Q: What surface does this minibinder cover on its target, a CSD domain-containing protein? These are the starting sequences.

Target: MKTGTVKFFNESKGYGFITDDLSKEDFFVHVTGLSGGQIQQNDKVEFDTQEGKKGVNAVNVKKV

Starting binder: MELIFEKGDLYFRAKLEEDGDNVTVELEFRYNGEELKFSATKSKSKIDELMNGVYQLRVDVYDLFEDKIPDEDINKVFSIGKKITKRLRKLQ

A model of the two together, with the target as the first chain:
């Protein structure tokens, strides 16, 4: 489980990026990877990473 | 810095130039006749605006082409975008 900040989220397309607090690495997030409500730029979140067909994505993303 | 990736019908160019307090980002993506572009020059106090442009282009590429371009090639485009935003973050 990681914590980070939403750097960008395009609501109409359902995609965004989260910066990990520790590594400062950006992770791609799809709206289906949200475990709760909506997120927006500058939200603080908890999330996991999942290796999939298209690389490592943020999943189980929830606002804290 | 300038990074170029070409493979078949895919062309992606990403440029980051620093000139004093001004930072310029240029992104050009082409695939099979379709084109996406981003170009802006901002002061270092506005680097977030440049990073948002890079993020937006990456989202557009994924949204329009993820099922048309092999995963490896999309990942390469994303890798180049990450290098640009990583460099931009260091300039803040």
């Amino acid at each position: 489980m990681k914590t980070g900040t939403v750097k960008f989220f395009n609501e109409s397309k359902g995609y965004g990026f989260i910066t990990d607090d520790l590594s400062k690495e950006d992770f791609f997030v799809h709206v289906t990877g949200l475990s709760g409500g909506q997120i927006q730029q500058n939200d603080k979140v908890e999330f996991d990473t999942q290796e999939g067909k298209k690389g490592v994505n943020a999943v189980n993303v929830k606002k804290v | 810095m300038e990074l170029i990736f070409e493979k078949g019908d895919l062309y992606f160019r990403a440029k980051l130039e620093e000139d004093g307090d001004n930072v310029t980002v240029e992104l050009e993506f082409r695939y099979n006749g379709e084109e996406l572009k981003f170009s802006a020059t901002k002061s270092k106090s506005k680097i977030d605006e440049l990073m948002n442009g890079v993020y937006q282009l990456r989202v557009d590429v994924y949204d329009l082409f993820e099922d048309k371009i092999p995963d490896e090639d999309i990942n390469k485009v994303f890798s180049i975008g990450k290098k640009i935003t990583k460099r931009l973050r260091k300039l803040q």

A: It covers a face of β-strands and nearby loops. The target's aromatic F8, Y15, F17 and F28 form a patch bordered by charged residues, including K7, K13, D26, K53 and K54. The 92-residue binder lays two helices across it. All structures and outcomes here come from computational modelling, not measurement.

Q: The first mutant is M51E/V59I, in binder helix 1. M51 has no lasting contact, while V59 touches target F8, K13 and Y15. What happens?

A: Predicted binding is improved, and both edits carry forward. E51 forms a salt bridge with target K7, and I59 keeps valine's contacts while reaching target F17, which binder F78 now touches too. The charge pair, the fuller packing or both may be responsible.

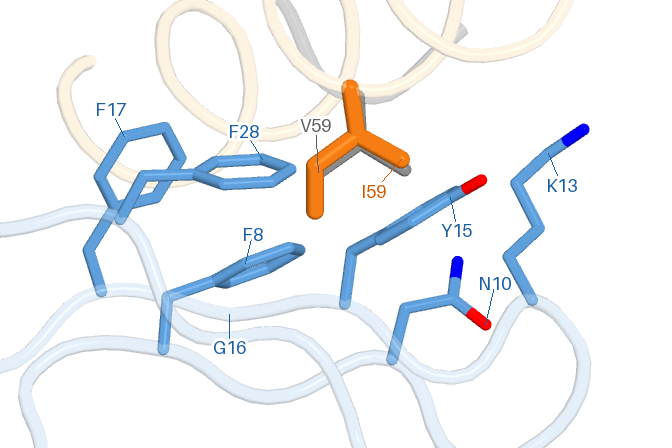
V59I is shown with the old side chain gray, the new one orange and target residues, including F8, K13, Y15 and F17, blue. These views use one predicted model apiece and draw its polar contacts as dashes; the description keeps to bonds found in a majority of the models.

Q: What about Q56V/D63E? In helix 1, Q56 touches target F8 and hydrogen-bonds to N10, while D63 pairs with target K13 and hydrogen-bonds to Y15.

A: This mutant is far inferior by the score to the best design so far, and cannot be placed reliably on the target. Valine cannot make glutamine's hydrogen bond, and glutamate may hold its charge too far out.

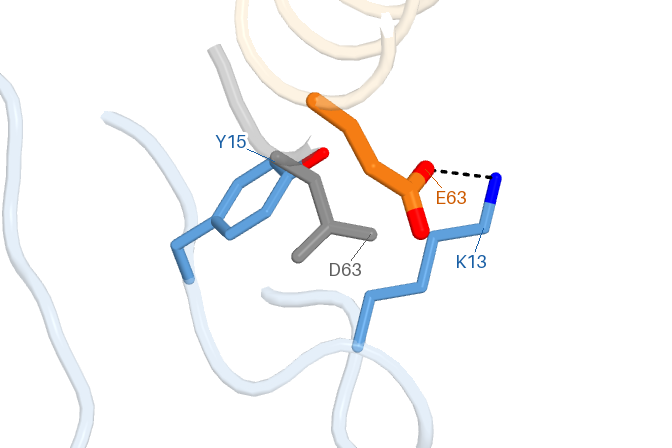
D63E is shown beside target K13 and Y15.

Q: How does Y55W/D71W fare? Y55, in helix 1, lies against target K7, F8 and F17 and hydrogen-bonds to D26. D71, in helix 2, touches target K53 and forms a salt bridge with K54.

A: Predicted binding is reduced, and the binding geometry is uncertain. The tryptophans add bulk while removing a hydroxyl and a charge, so crowding and lost polar contacts are both plausible.

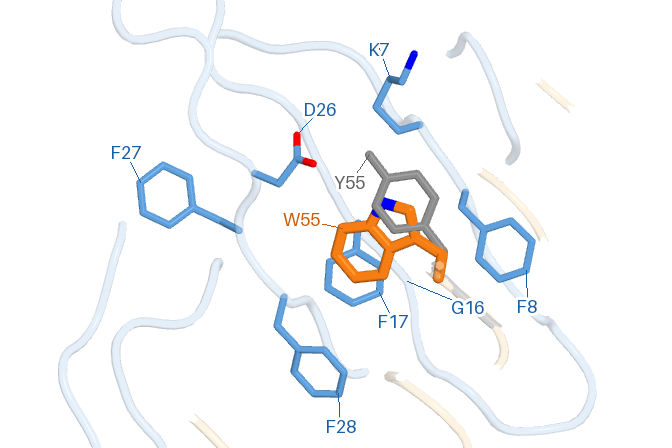
Y55W is overlaid on the earlier design's pose, near target K7, F8, F17 and D26.

Q: And N52D/K82S? N52 in helix 1 rests against target F8, and K82 in helix 2 only grazes target E25 and D26.

A: It is inferior by the score, with no dependable placement. Both edits make the binder more negative, which may be unfavorable near the target's acidic E25 and D26.

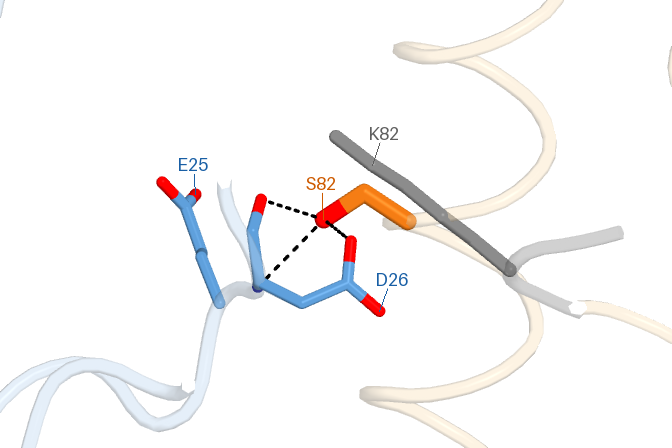
K82S is shown with target E25 and D26.

Q: In D63V/N75D, the old D63 is the partner of target K13 and Y15, and N75, in helix 2, touches target K54. What follows?

A: Predicted binding is greatly reduced, and the new contacts cannot be trusted. Valine can form neither of D63's polar interactions, a likely cost, though N75D may contribute.

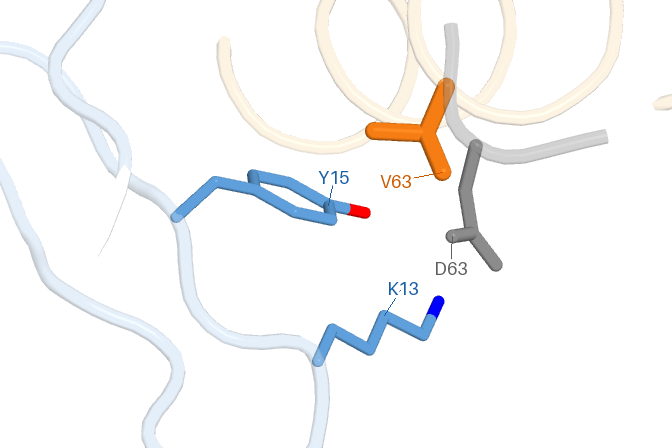
D63V is shown next to target K13 and Y15.

Q: What of N52H/D63N, where N52 touches target F8 and D63 engages target K13 and Y15?

A: By the score it is far inferior, again without a settled pose. Asparagine keeps aspartate's size but loses its charge. All three mutants that replace D63 fare very poorly, suggesting that both length and charge matter, although each carries a second edit.

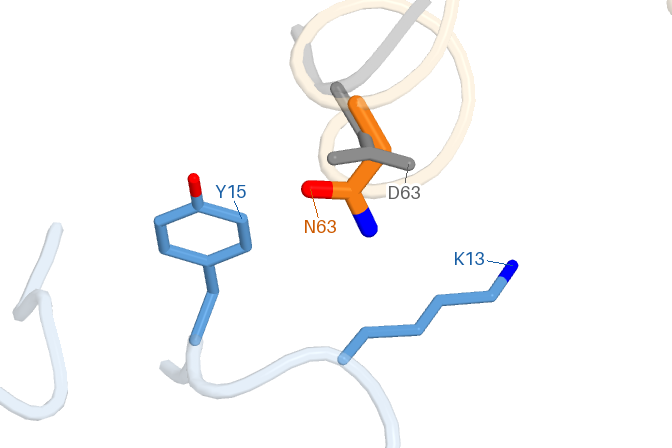
D63N appears alongside target K13 and Y15.

Q: Next is D48E/R58M/N75R. In helix 1, D48 has no regular partner and R58 lies against target F17. N75 touches target K54. How does it compare?

A: It is superior by the score and becomes the best design so far. E48 hydrogen-bonds to target Q41, M58 keeps the F17 contact, and R75 hydrogen-bonds to the backbone of target K53 while lying along K54 and G55. Binder N52 also gains a hydrogen bond to target Q41, and binder D63 and I74 settle against target K13 and K54, respectively. Longer polar side chains and an uncharged neighbor for F17 may all help, but their shares cannot be separated.

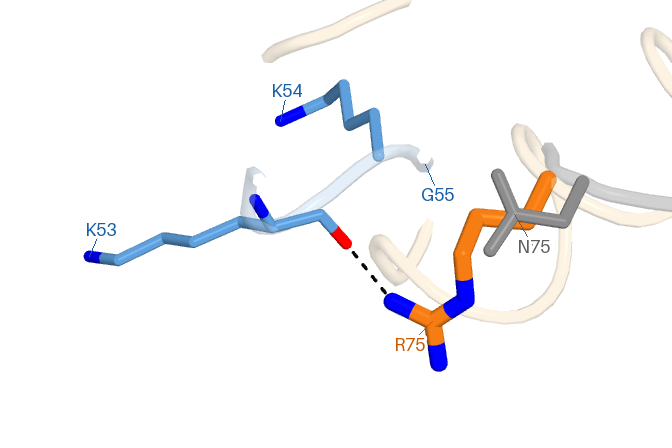
N75R is shown with target K53, K54 and G55.

Q: What does N52V/Q56I/D60N do? N52 and Q56 touch target F8 and hydrogen-bond to Q41 and N10, respectively. D60, also in helix 1, pairs with target K13.

A: Predicted binding is reduced. V52 and I56 still touch F8, but both hydrogen bonds disappear, and N60 loses the salt bridge. Hydrophobic contact apparently does not make up for these polar links.

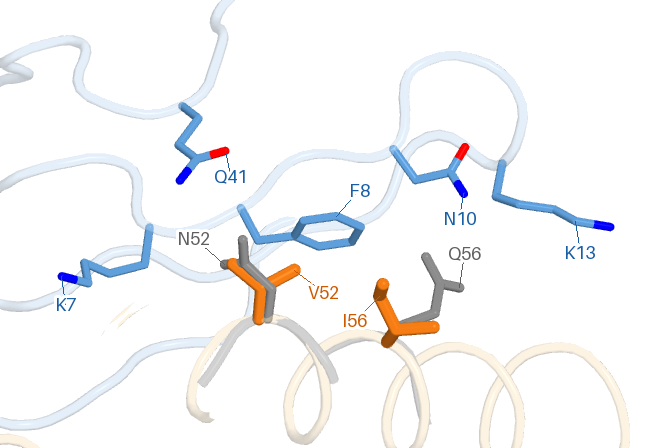
N52V and Q56I are shown near target F8, N10 and Q41.

Q: And E48R/D71E/R89S? E48 bonds to target Q41, and D71 pairs with target K54. R89, in helix 2, pairs with target D26 and hydrogen-bonds to T19 and the K24 backbone.

A: The mutant is inferior by the score. R48 finds a hydrogen bond to target N42 but brings positive charge close to target K7. E71 touches target K53 and K54 without the salt bridge, and S89 holds none of arginine's contacts. Repulsion and lost charge pairs could each contribute.

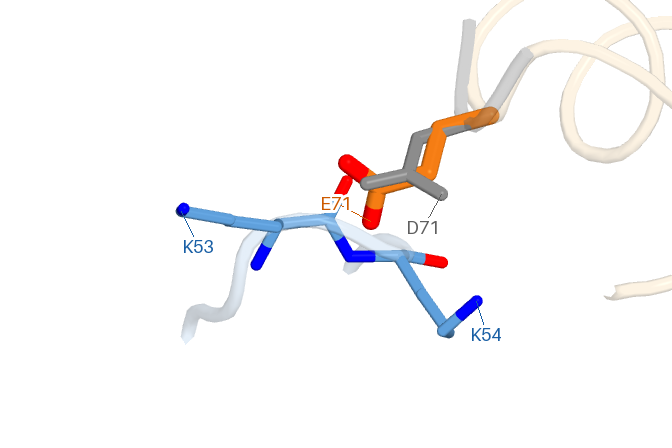
D71E is shown beside target K53 and K54.

Q: How about E66K/F78M? E66, in a binder loop, forms a salt bridge with target K54. F78, in helix 2, touches target F17 and F28.

A: Predicted binding is greatly improved, and both edits are kept. K66 still touches K54, M78 contacts both rings, and binder K86 now meets target E25. Flexible methionine may fit the rings better, but the contacts do not explain so large a gain, especially with a salt bridge lost.

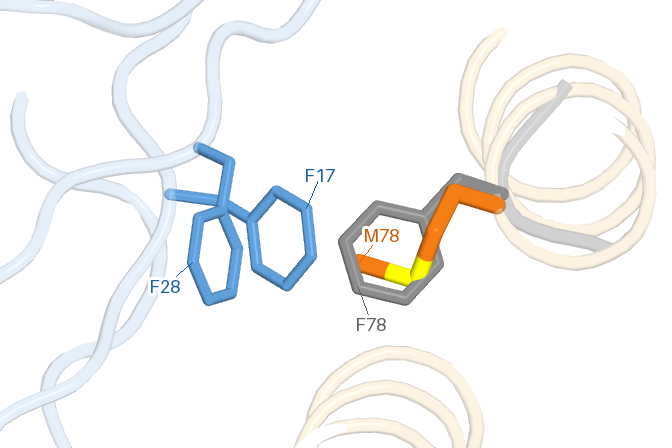
F78M is shown with target F17 and F28.

Q: What happens with E48D/Y62A? E48 bonds to target Q41, and Y62, in helix 1, sits against target Y15, F28 and K54.

A: It is far inferior by the score, and its position on the target is unclear. Alanine probably leaves a gap over the aromatic patch, while the shorter aspartate may fall short of Q41.

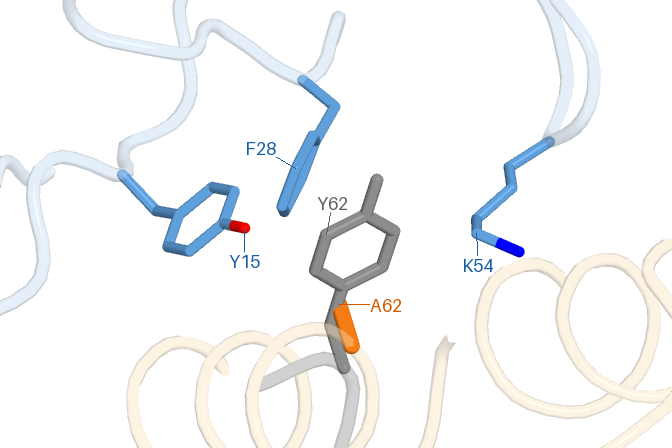
Y62A is shown among target Y15, F28 and K54.

Q: In D60Y/T85Y, the old D60 pairs with target K13, and T85 in helix 2 hydrogen-bonds to target D26. What is the result?

A: Predicted binding is sharply reduced, with no reliable arrangement of the complex. Large rings may fit poorly where short polar side chains meet the target's charges.

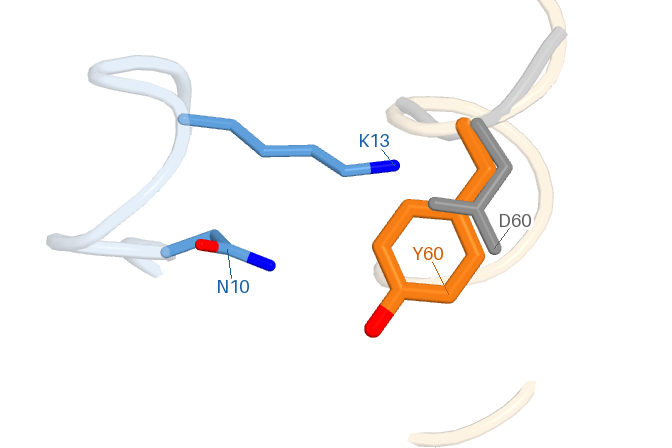
D60Y is overlaid on the earlier design's pose, beside target N10 and K13.

Q: What about K37S alone? K37, in binder strand 4, has no persistent target contact.

A: Predicted binding is essentially unchanged, and the edit is not kept. S37 does not engage the target either, which probably explains this.

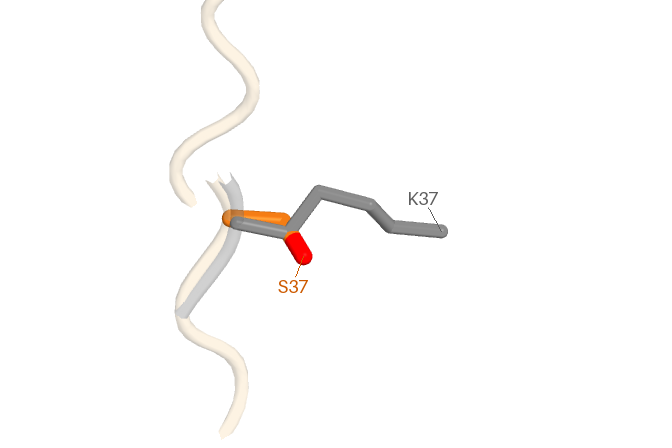
K37S is shown, with no target residue near enough to draw.

Q: And D19N, in binder strand 2, where D19 also lacks a target partner?

A: It is about level by the score, so D19 stays. N19 likewise finds no partner, and the charge here seems to matter little.

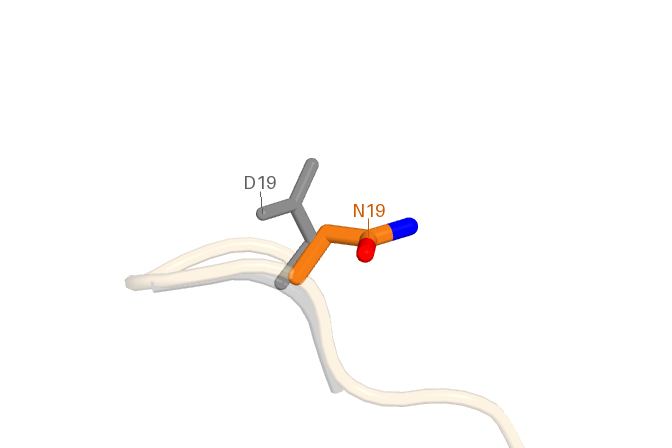
D19N is shown, with no target residue close by.

Q: How does Y55S/D60H/D71H fare? Y55 touches target K7, F8 and F17 and bonds to D26, while D60 and D71 pair with target K13 and K54, respectively.

A: Predicted binding is greatly reduced, and no trustworthy pose emerges. Losing a broad aromatic contact and two acidic partners probably removes too much, though no single edit can be blamed.

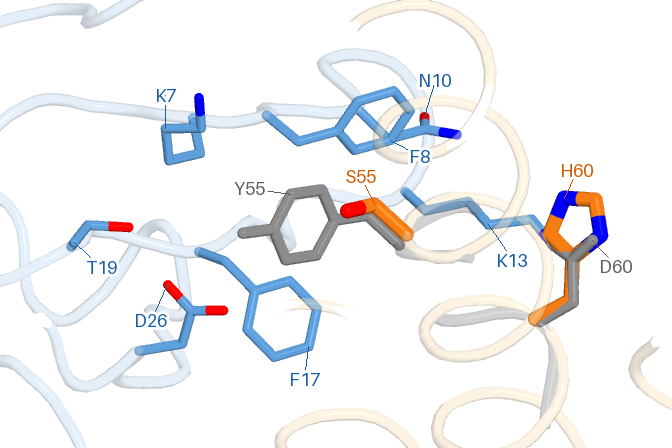
Y55S and D60H are overlaid on the earlier design's pose, near target F8, K13, F17 and D26.

Q: What does V61I do? V61 is in helix 1 but makes no sustained contact with the target.

A: This mutant is superior by the score to the best design so far, and the edit is kept. I61 makes no sustained contact either, so the interface does not explain the gain. The extra methylene might improve packing within the binder.

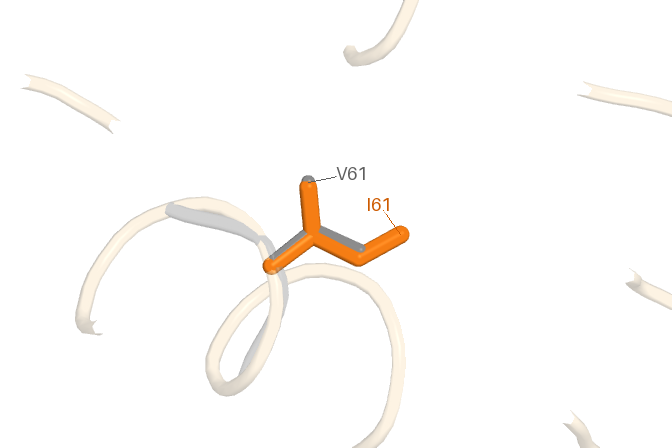
V61I is shown, with no target residue close enough to include.

Q: Which design is best overall?

A: The one carrying D48E/M51E/R58M/V59I/V61I/E66K/N75R/F78M. It is far superior to the start by the score, and its interface is predicted with confidence.

Final binder: MELIFEKGDLYFRAKLEEDGDNVTVELEFRYNGEELKFSATKSKSKIEELENGVYQLMIDIYDLFKDKIPDEDIRKVMSIGKKITKRLRKLQ

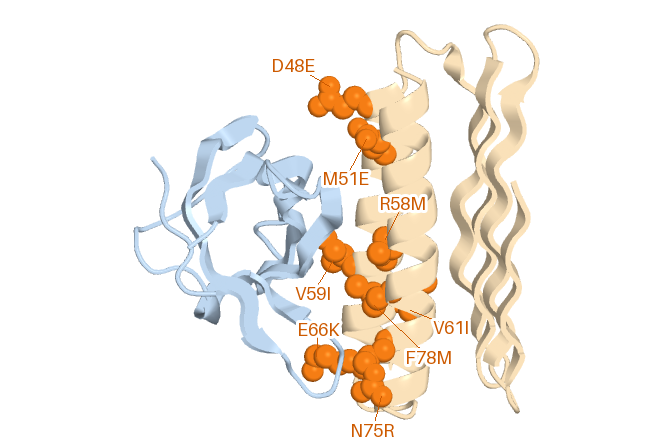
The whole final complex is shown with the target pale blue, the binder pale orange and side chains that differ from the start as orange spheres.

Q: What does this target want from a binder?

A: The predictions favor hydrophobic cover for target F8, Y15, F17 and F28, supplied by the binder's aromatic Y55 and Y62, branched I59, and flexible M58 and M78.

Around that patch they favor matched polar partners. Binder E51 pairs with target K7, D60 and D63 with target K13, D71 with target K54, and K86 and R89 with target E25 and D26. Hydrogen bonds run from binder E48 and N52 to target Q41, from Q56 to target N10, from T85 to target D26, and from R75 to the target's K53 backbone.

They disfavor replacing D63, even conservatively, shrinking the two tyrosines, trading polar partners for hydrophobic or bulky residues, and putting positive charge beside target K7. These preferences come from combined edits, so each position's own share remains an inference.